# Varying an antibody against a Deinococcus DUF952 protein

The target is a DUF952 domain-containing protein from Deinococcus.

Target sequence: MTHITTPAAWAAAQRAGVYSAPSMEMQGFIHLSAPAQVIGVANFLYAGQSGLLLLVIDPAKLRAELRWEEYEPGSPHFPHLYGPLNLDAVTEVLPFEAGADGRFELPARLRS

Starting antibody Fv, numbered sequentially along each chain: VH: EVQLVQSGAEVKKPGASVKVSCKASGYNFTLKAMHWVRQAPGQGLEWIGGIDVTYGISYYRRKFQGRVTMTADTSTSTVYMELSSLRSEDTAVYYCARRNLRTPPPKFALHYWGQGTLVTVSS VL: DVQVTQSPSSLSASVGDRVTITCRSSQSLYRFDVNITVSWYLHKPGKAPQLLIYDISSRASGVPDRFSGSGSGTDFTLTISSLQPEDFATYYCLQASIQGITFGQGTKVEIK

A model of the two together, with the target as the first chain:
């Protein structure tokens, strides 16, 4: 599992001992992505943004309920975390930057 | 019903800080989260950020990152917003607001609003 | 941040007129786990904003049935079927999604 975030949000999570995102208050869950999904999300939602982080998450270590859900009938299923992200489930924190063409690519570590 | 009562108007000089309070009360009340919204003269409403009291996490709109801090005191059911390095364009009415807890996500909306706090930044 | 554009910026109308206000998000496609919810607010000088519509089309408690909301994808509409004297105010949409919370710039409804 992966999650796109900012250095500020990650630093706040380290101080609080748990990660949350605005979607918890607004939608009731944290948005996650499988590695195969995250580049489409990045290029659609985060185009032109720099200084991002990619959290690499071990789903076996998640304490909150993980549900794979459609965002509309017939859409692909995305992983939704119904509760805070426990920090010990985060196995890596990777810099996540667009290339010179402004498009994101999956970090080499995750392609295998 | 939930009631949100904010602290009084403030006059500040550029470069100073301001701390606005928002005390929540009501029947069967739980302080879970709070949002802050401002309106500068002649401008529209602008969301500043929010605090998730349940998990102790604040999140801020990018333009305010580094200048705003939101905290809560659960013993007094009060949330605070502190804005630092004030500029004249920070002159605005600042509102606290929160959702109705009986309306679960994803039906998010700001149901309850404080009366507003005028912050004036002038030389 | 998601951009949200209201149209029109202002309008003049008479009591009894039908008024339509639109709110469009910068997301042109409903893709990649983006769920947009919209609420509508009325704001009069010297008063706190008042919630009118939540969850796109649901009226808040005590809101008259002349107010209705609709929309999907990126386009959302507030309609006032028969404008009343108390309806002269500025109206705001608010979107909430994976990308955060944003208000539209407002629509001022003035008496003709």
């Amino acid at each position: 599992m992966t999650h796109i975030t900012t250095p500020a949000a990650w630093a706040a999570a380290q101080r609080a001992g748990v990660y949350s995102a605005p979607s918890m208050e607004m939608q009731g869950f944290i948005h996650l992505s499988a590695p195969a999904q995250v580049i489409g999300v990045a290029n659609f939602l985060y185009a032109g943004q720099s200084g991002l982080l990619l959290l690499v998450i071990d789903p076996a270590k998640l304490r909150a309920e993980l549900r794979w859900e459609e965002y509309e009938p017939g859409s692909p299923h995305f992983p939704h975390l119904y509760g805070p992200l426990n920090l010990d489930a985060v196995t890596e924190v990777l810099p996540f930057e667009a290339g010179a063409d402004g498009r994101f690519e999956l970090p080499a570590r995750l392609r295998s | 019903e939930v009631q949100l009562v904010q602290s009084g108007a403030e006059v500040k000089k550029p470069g100073a800080s301001v701390k606005v309070s928002c005390k929540a009360s009501g029947y069967n009340f739980t302080l879970k989260a709070m949002h802050w919204v401002r309106q500068a003269p002649g401008q529209g409403l602008e969301w500043i950020g929010g605090i998730d009291v349940t998990y102790g996490i604040s999140y801020y709109r990018r333009k305010f990152q580094g200048r705003v801090t939101m905290t809560a005191d659960t013993s007094t059911s009060t949330v605070y917003m502190e804005l630092s390095s004030l500029r004249s364009e920070d002159t605005a009415v600042y509102y606290c607001a929160r959702r109705n807890l009986r309306t679960p996500p994803p039906k998010f909306a700001l149901h309850y609003w404080g009366q507003g706090t005028l912050v004036t930044v002038s030389s | 941040d998601v951009q949200v554009t209201q149209s029109p910026s202002s309008l003049s109308a008479s009591v009894g007129d039908r008024v339509t206000i639109t709110c469009r998000s910068s997301q042109s496609l409903y893709r990649f786990d983006v769920n947009i919810t919209v609420s509508w607010y009325l704001h009069k000088p010297g008063k706190a904003p008042q919630l009118l519509i939540y969850d796109i089309s649901s009226r808040a408690s005590g809101v008259p049935d002349r107010f209705s909301g609709s929309g999907s994808g990126t386009d959302f509409t507030l309609t006032i079927s028969s404008l009343q004297p108390e309806d002269f105010a500025t109206y705001y949409c608010l979107q909430a999604s994976i990308q955060g919370i944003t208000f539209g710039q407002g629509t001022k409804v003035e008496i003709k």

Every structure and every effect on binding described here is computed by a predictive model, not measured.

## Mutant 1

With the starting antibody as our baseline, do heavy-chain Gly56 to Leu, heavy-chain Pro105 to Thr and light-chain Asp33 to Phe cost us any binding?

Result: Yes, predicted binding falls, and the baseline stays. Light-chain Asp33 hydrogen-bonds to target His31 and His80, whereas Phe can only rest against His31, and neighbouring loop contacts disappear too. Heavy-chain Thr105 loses the proline's contact with target Gln27 and Gly28, while position 56 has no steady contact either way. Either loss could explain the decline.

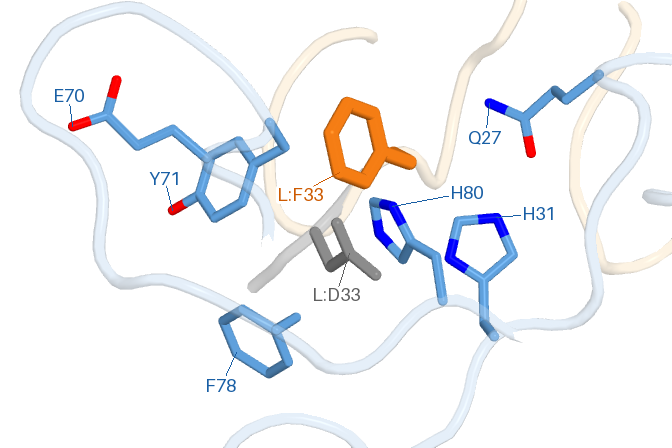
Light-chain Asp33 to Phe, with the old side chain gray, the new one orange, and target residues including His31, Phe78 and His80 blue. In every panel, a dashed line is a polar contact in that particular model; a bond that most other predictions lack is treated as absent in the text.

## Mutant 2

Claim: the light-chain Asn35 to Arg mutant and the baseline bind about equally. True or false?

Result: False; the mutant is predicted to bind better and becomes the baseline. In CDR-L1, Asn35 makes a backbone hydrogen bond to target Gln27. Arg instead lies against target Tyr71, suggesting that a long side chain with a flat, charged tip suits this aromatic ring.

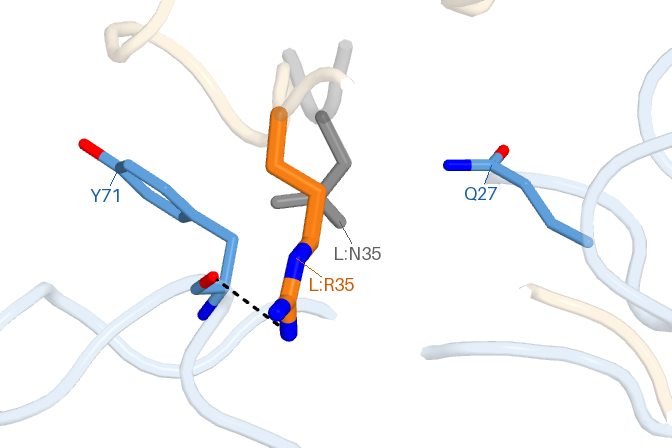
Light-chain Asn35 to Arg, with target Gln27 and Tyr71.

## Mutant 3

How would heavy-chain His35 to Leu change the interaction with the target?

Result: It likely wouldn't change predicted binding, so we keep the baseline. This CDR-H1 histidine hydrogen-bonds to target Glu25, while Leu only grazes Glu25 and Met26. The bond may be dispensable, or new contacts from heavy-chain Ile57 to target Val18 and Tyr19 may compensate.

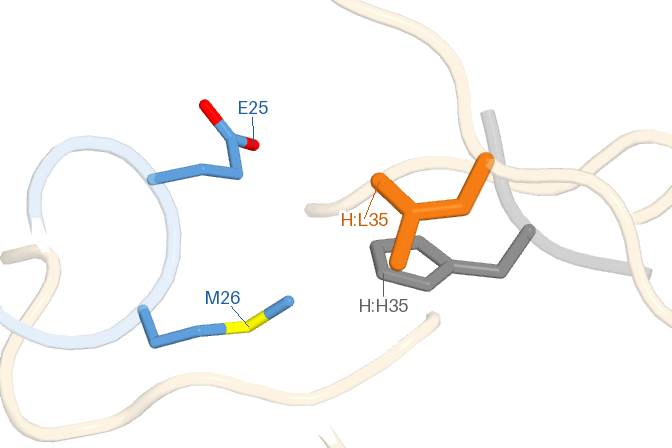
Heavy-chain His35 to Leu, with target Glu25 and Met26.

## Mutant 4

Do heavy-chain Tyr55 to Phe, light-chain Arg31 to Thr and light-chain Ile101 to Asn cost us anything in binding?

Result: Yes, modelled binding weakens, and none is kept. Heavy-chain Phe55 retains target Ser20 and Pro84 but loses Met24. Light-chain Thr31 and Asn101 still meet target Phe44 and Met26, respectively, though short polar side chains may cover these greasy residues less well. Heavy-chain Arg99 also loses its hydrogen bond to the backbone of target Glu25.

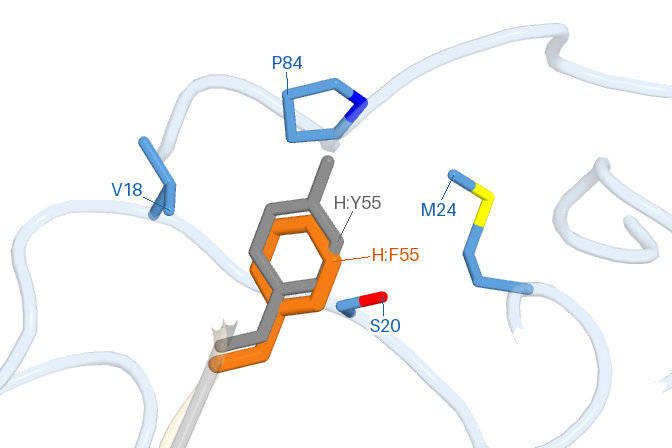
Heavy-chain Tyr55 to Phe, with target Val18, Ser20, Met24 and Pro84.

## Mutant 5

Claim: heavy-chain Ser58 to Pro with light-chain Ile98 to Asn leaves binding about where it is. True or false?

Result: False; predicted binding improves, and both changes join the baseline. In CDR-L3, Ile98 sits against target His31 and Leu45. Asn gives up Leu45 but hydrogen-bonds to target Gln27 and His31, plausibly satisfying polar groups that Ile cannot. Heavy-chain position 58 has no steady contact before or after, but proline could stiffen CDR-H2, so we cannot assign the credit.

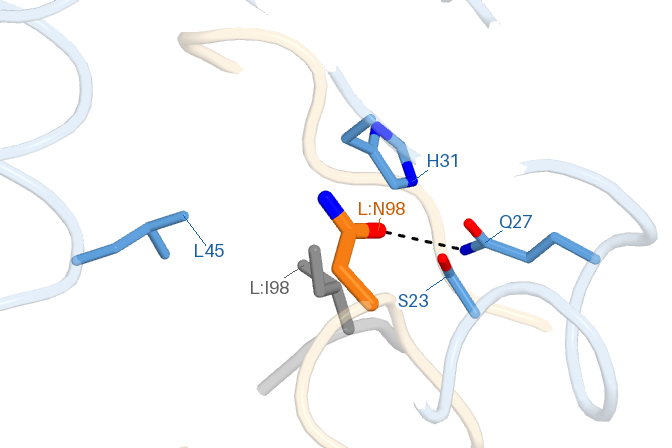
Light-chain Ile98 to Asn, with target Ser23, Gln27, His31 and Leu45.

## Mutant 6

How would heavy-chain Phe108 to Lys affect the interaction?

Result: It would greatly weaken the predicted interaction, so Phe stays. This CDR-H3 ring presses against target Glu25 and Met26, while Lys scarcely reaches Met26. Heavy-chain Pro105 and Pro106 also lose their target contacts. A positive charge near glutamate looks attractive, but the ring probably supplies nonpolar packing and loop support that lysine cannot replace.

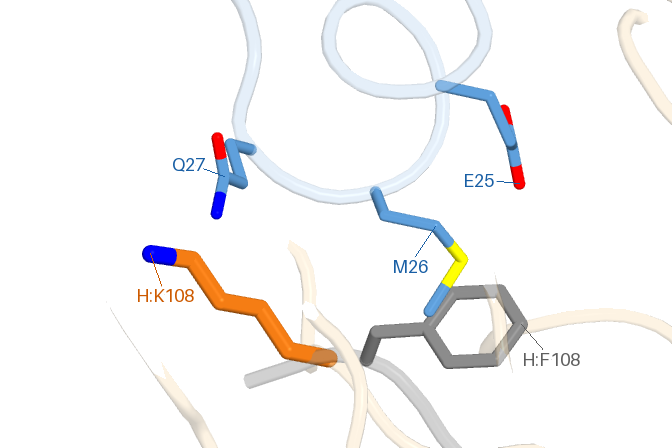
Heavy-chain Phe108 to Lys, with target Glu25, Met26 and Gln27.

## Mutant 7

Do the heavy-chain changes Tyr59 to Ser, Arg99 to Tyr and Phe108 to Lys cost us binding?

Result: Yes, the predicted loss is large, and the baseline stands. There, Tyr59 covers target Ser20 through Pro22, Arg99 forms a salt bridge with target Glu25, and Phe108 meets target Glu25 and Met26. The mutant cannot be placed reliably on the target, so its contacts are unknown. Lys108 is very damaging alone, so we learn little about the other two.

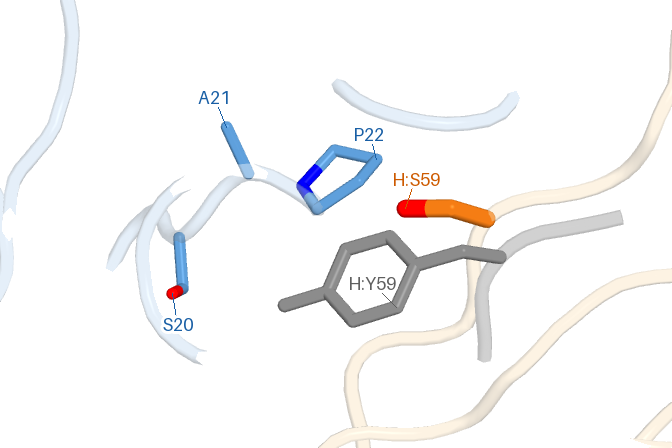
Heavy-chain Tyr59 to Ser, with target Ser20, Ala21 and Pro22.

## Mutant 8

Claim: a mutant with the light-chain changes Phe32 to Leu and Arg35 to Tyr binds about as well as the baseline. True or false?

Result: False; it is predicted to bind worse and is set aside. Leu32 keeps target Phe44 and the backbone bond to Tyr71, but loses Gly40 and Val41. Tyr35 reaches more widely than Arg, adding target Phe29, His31 and His80. Broader contact does not rescue the pair, perhaps because the Phe32 ring or the Arg35 charge matters more.

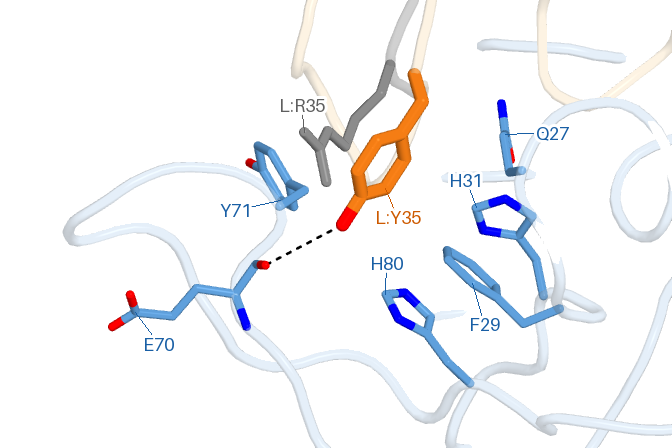
Light-chain Arg35 to Tyr, with target Gln27, Phe29, His31, Glu70, Tyr71 and His80.

## Mutant 9

What would heavy-chain Asp52 to Ser and heavy-chain Tyr59 to Gly do to the interaction?

Result: They would sharply weaken it in the model, and neither is kept. In CDR-H2, Tyr59 hydrogen-bonds to target Ser20 and lies along Ser20, Ala21 and Pro22, while Asp52 just brushes that serine. Neither replacement holds a steady contact. Losing a ring against proline is a plausible cause, though the two changes are not separated.

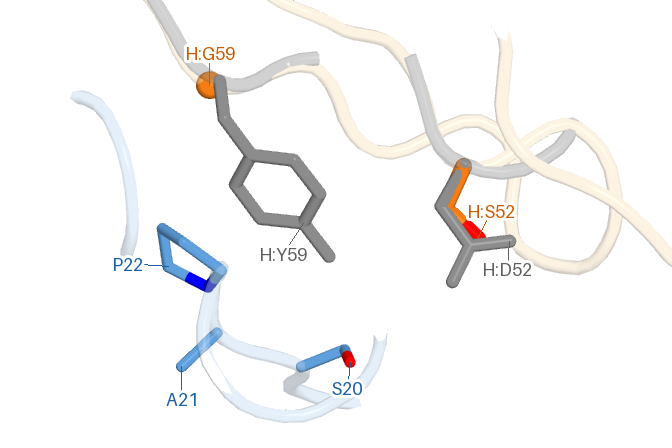
Heavy-chain Tyr59 to Gly and Asp52 to Ser, with target Ser20, Ala21 and Pro22.

## Mutant 10

Is there a binding cost to heavy-chain Ala33 to Ser, heavy-chain Pro105 to Arg and light-chain Ile101 to Ala?

Result: No cost; predicted binding holds, and the baseline is unchanged. Heavy-chain Ser33 turns a faint contact with target Glu25 into a hydrogen bond. Heavy-chain Arg105 keeps target Gln27 and Gly28, reaches Glu25 and bonds to the Met24 backbone. Light-chain Ala101 largely withdraws from target Met26, which heavy-chain Trp47 now touches. Gains and losses may cancel.

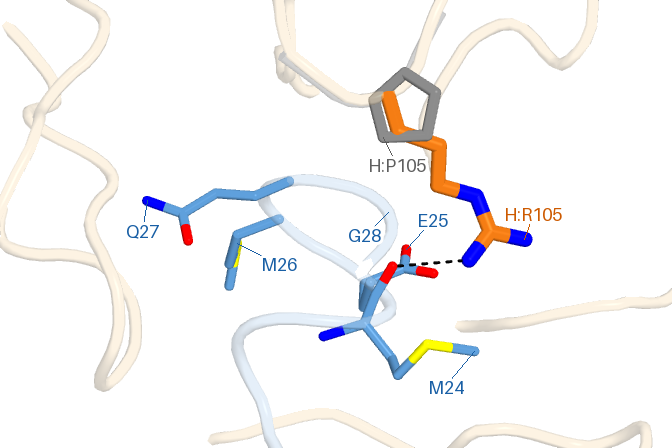
Heavy-chain Pro105 to Arg, with target Met24 through Gly28.

## Mutant 11

Claim: the light-chain Tyr30 to Asn mutant matches the baseline in binding. True or false?

Result: True; they are predicted to bind about equally, and we keep the baseline. Tyr30 in CDR-L1 leans on target Glu72, whereas Asn only skims target Tyr71 and Glu72. The ring's contact with this charged residue seems to contribute little.

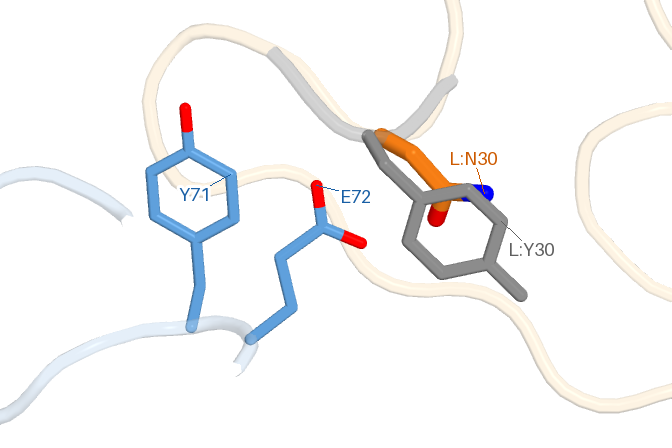
Light-chain Tyr30 to Asn, with target Tyr71 and Glu72.

## Mutant 12

How would heavy-chain His35 to Trp, heavy-chain Pro105 to Met and light-chain Arg35 to Val alter the interaction?

Result: They would weaken the computed interaction, so none carries forward. Heavy-chain Trp35 touches target Glu25 and Met26 without histidine's hydrogen bond, and heavy-chain Met105 trades target Gln27 for Glu25. Light-chain Val35 still meets target Tyr71 but cannot bond to its backbone. Since heavy-chain Leu35 is tolerated, tryptophan's bulk or the other changes seem likelier causes than the missing histidine bond.

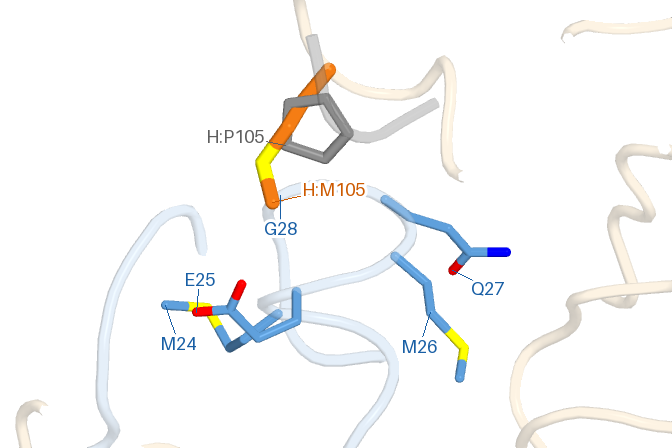
Heavy-chain Pro105 to Met, with target Met24 through Gly28.

## Mutant 13

Do heavy-chain Phe29 to Ser, light-chain Tyr30 to His and light-chain Ser97 to Tyr cost us anything?

Result: No, the mutant gains predicted binding and becomes the baseline. The changed residues' own contacts do not explain why. Heavy-chain position 29 still has no steady contact, light-chain His30 keeps target Glu72, and light-chain Tyr97 grazes target Met26 and Gln27 as Ser does. CDR-L1 may settle better, since its Asp33 gains a backbone bond to target His31 and its Arg35 adds packing against target Gln27 and Phe29.

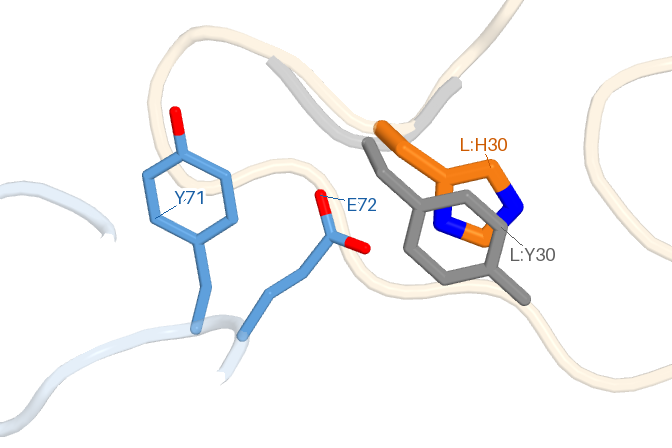
Light-chain Tyr30 to His, with target Tyr71 and Glu72.

## Mutant 14

Claim: heavy-chain Arg99 to Lys leaves binding about equal to the baseline's. True or false?

Result: True, as far as the prediction goes, and Arg stays. Both CDR-H3 side chains form a salt bridge with target Glu25. Lys adds packing and a bond to that residue's backbone, while heavy-chain Pro106 loses target Gln27. The shared positive charge probably explains the tolerance.

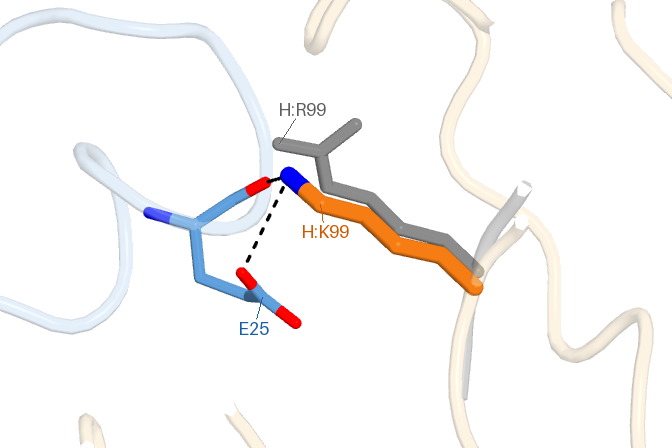
Heavy-chain Arg99 to Lys, with target Glu25.

## Mutant 15

How would the heavy-chain changes Ile57 to Asn, Pro105 to Phe and Pro106 to Trp affect binding?

Result: They are expected to weaken it, and the baseline remains. Ile57 covers target Ala16, Val18 and Ser20; Asn bonds to the Ser20 backbone but abandons the two nonpolar residues. In CDR-H3, Phe105 adds target Glu25, while Trp106 loosens its predecessor's contact with target Gln27. Lost hydrophobic packing, or a floppier loop without its prolines, could be responsible.

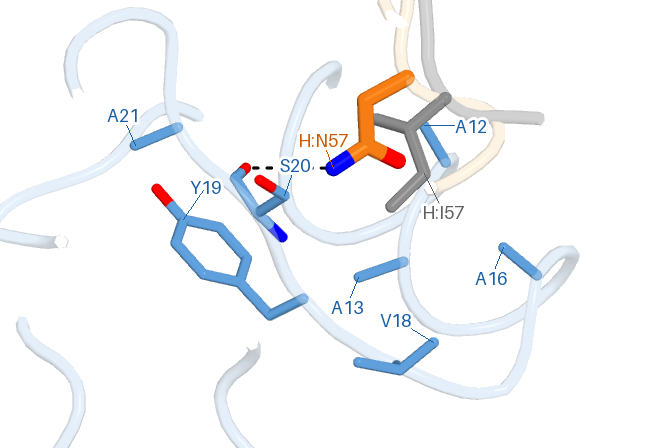
Heavy-chain Ile57 to Asn, with target residues including Ala16, Val18 and Ser20.

## Mutant 16

Do the light-chain changes Arg31 to Gly, Asp33 to Ile and Arg35 to Gly cost us binding?

Result: Yes, predicted binding drops, and we keep none of them. Gly31 lets go of target Phe44, and Gly35 loses target Gln27, Phe29 and Tyr71. Ile33 touches target Val41 and Phe78 but cannot reproduce aspartate's hydrogen bonds to target His31 and His80. The loop probably suffers from both lost contacts and glycine's flexibility.

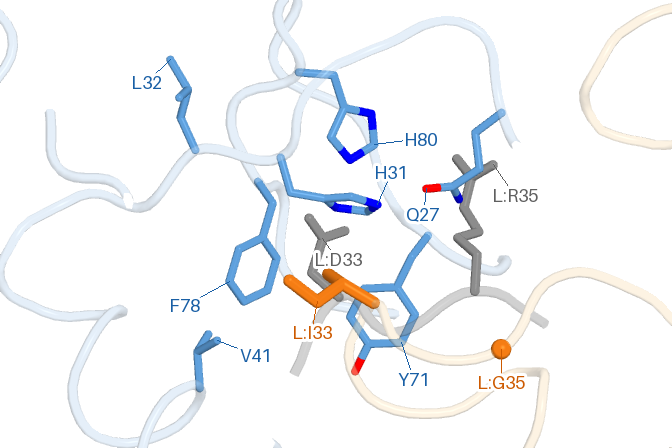
Light-chain Asp33 to Ile and Arg35 to Gly, with target residues including Gln27, His31, Tyr71 and His80.

## What does this target want from a binder?

The best design is mutant 13, predicted to bind far better than the start. Its heavy-chain changes are Phe29 to Ser and Ser58 to Pro; its light-chain changes are Tyr30 to His, Asn35 to Arg, Ser97 to Tyr and Ile98 to Asn.

Final sequence: VH: EVQLVQSGAEVKKPGASVKVSCKASGYNSTLKAMHWVRQAPGQGLEWIGGIDVTYGIPYYRRKFQGRVTMTADTSTSTVYMELSSLRSEDTAVYYCARRNLRTPPPKFALHYWGQGTLVTVSS VL: DVQVTQSPSSLSASVGDRVTITCRSSQSLHRFDVRITVSWYLHKPGKAPQLLIYDISSRASGVPDRFSGSGSGTDFTLTISSLQPEDFATYYCLQAYNQGITFGQGTKVEIK

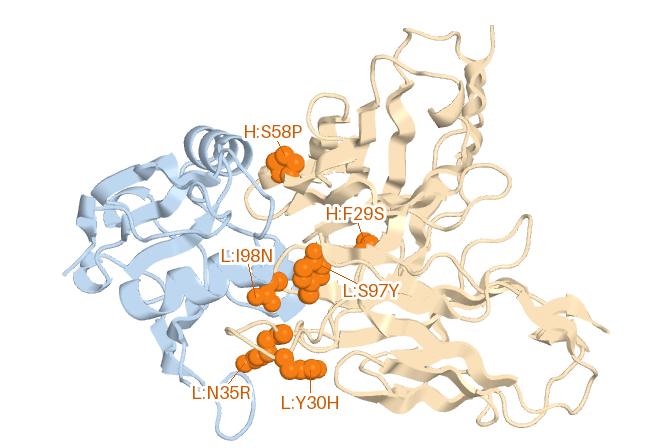
The final complex, with the target pale blue, the binder pale orange and side chains that differ from the start as orange spheres.

The predictions most clearly favor an aromatic ring at heavy-chain 108, against target Glu25 and Met26, and arginine at light-chain 35, beside target Tyr71. Either Arg or Lys at heavy-chain 99 supplies the salt bridge to target Glu25. Heavy-chain 35 tolerates Leu, and light-chain 30 tolerates Asn.

Combined changes give less certain guidance. They favor rings or nonpolar side chains where light-chain Phe32 meets target Val41 and Phe44, heavy-chain Tyr59 meets target Pro22, and heavy-chain Ile57 meets target Ala16 and Val18. Around target Gln27, His31 and His80, they favor compact hydrogen-bonding partners, namely light-chain Asp33 and Asn98.

The predictions argue against lysine at heavy-chain 108 and, more tentatively, against small residues at heavy-chain 59, hydrophobic ones at light-chain 33, and glycines in place of the CDR-L1 arginines that touch the target.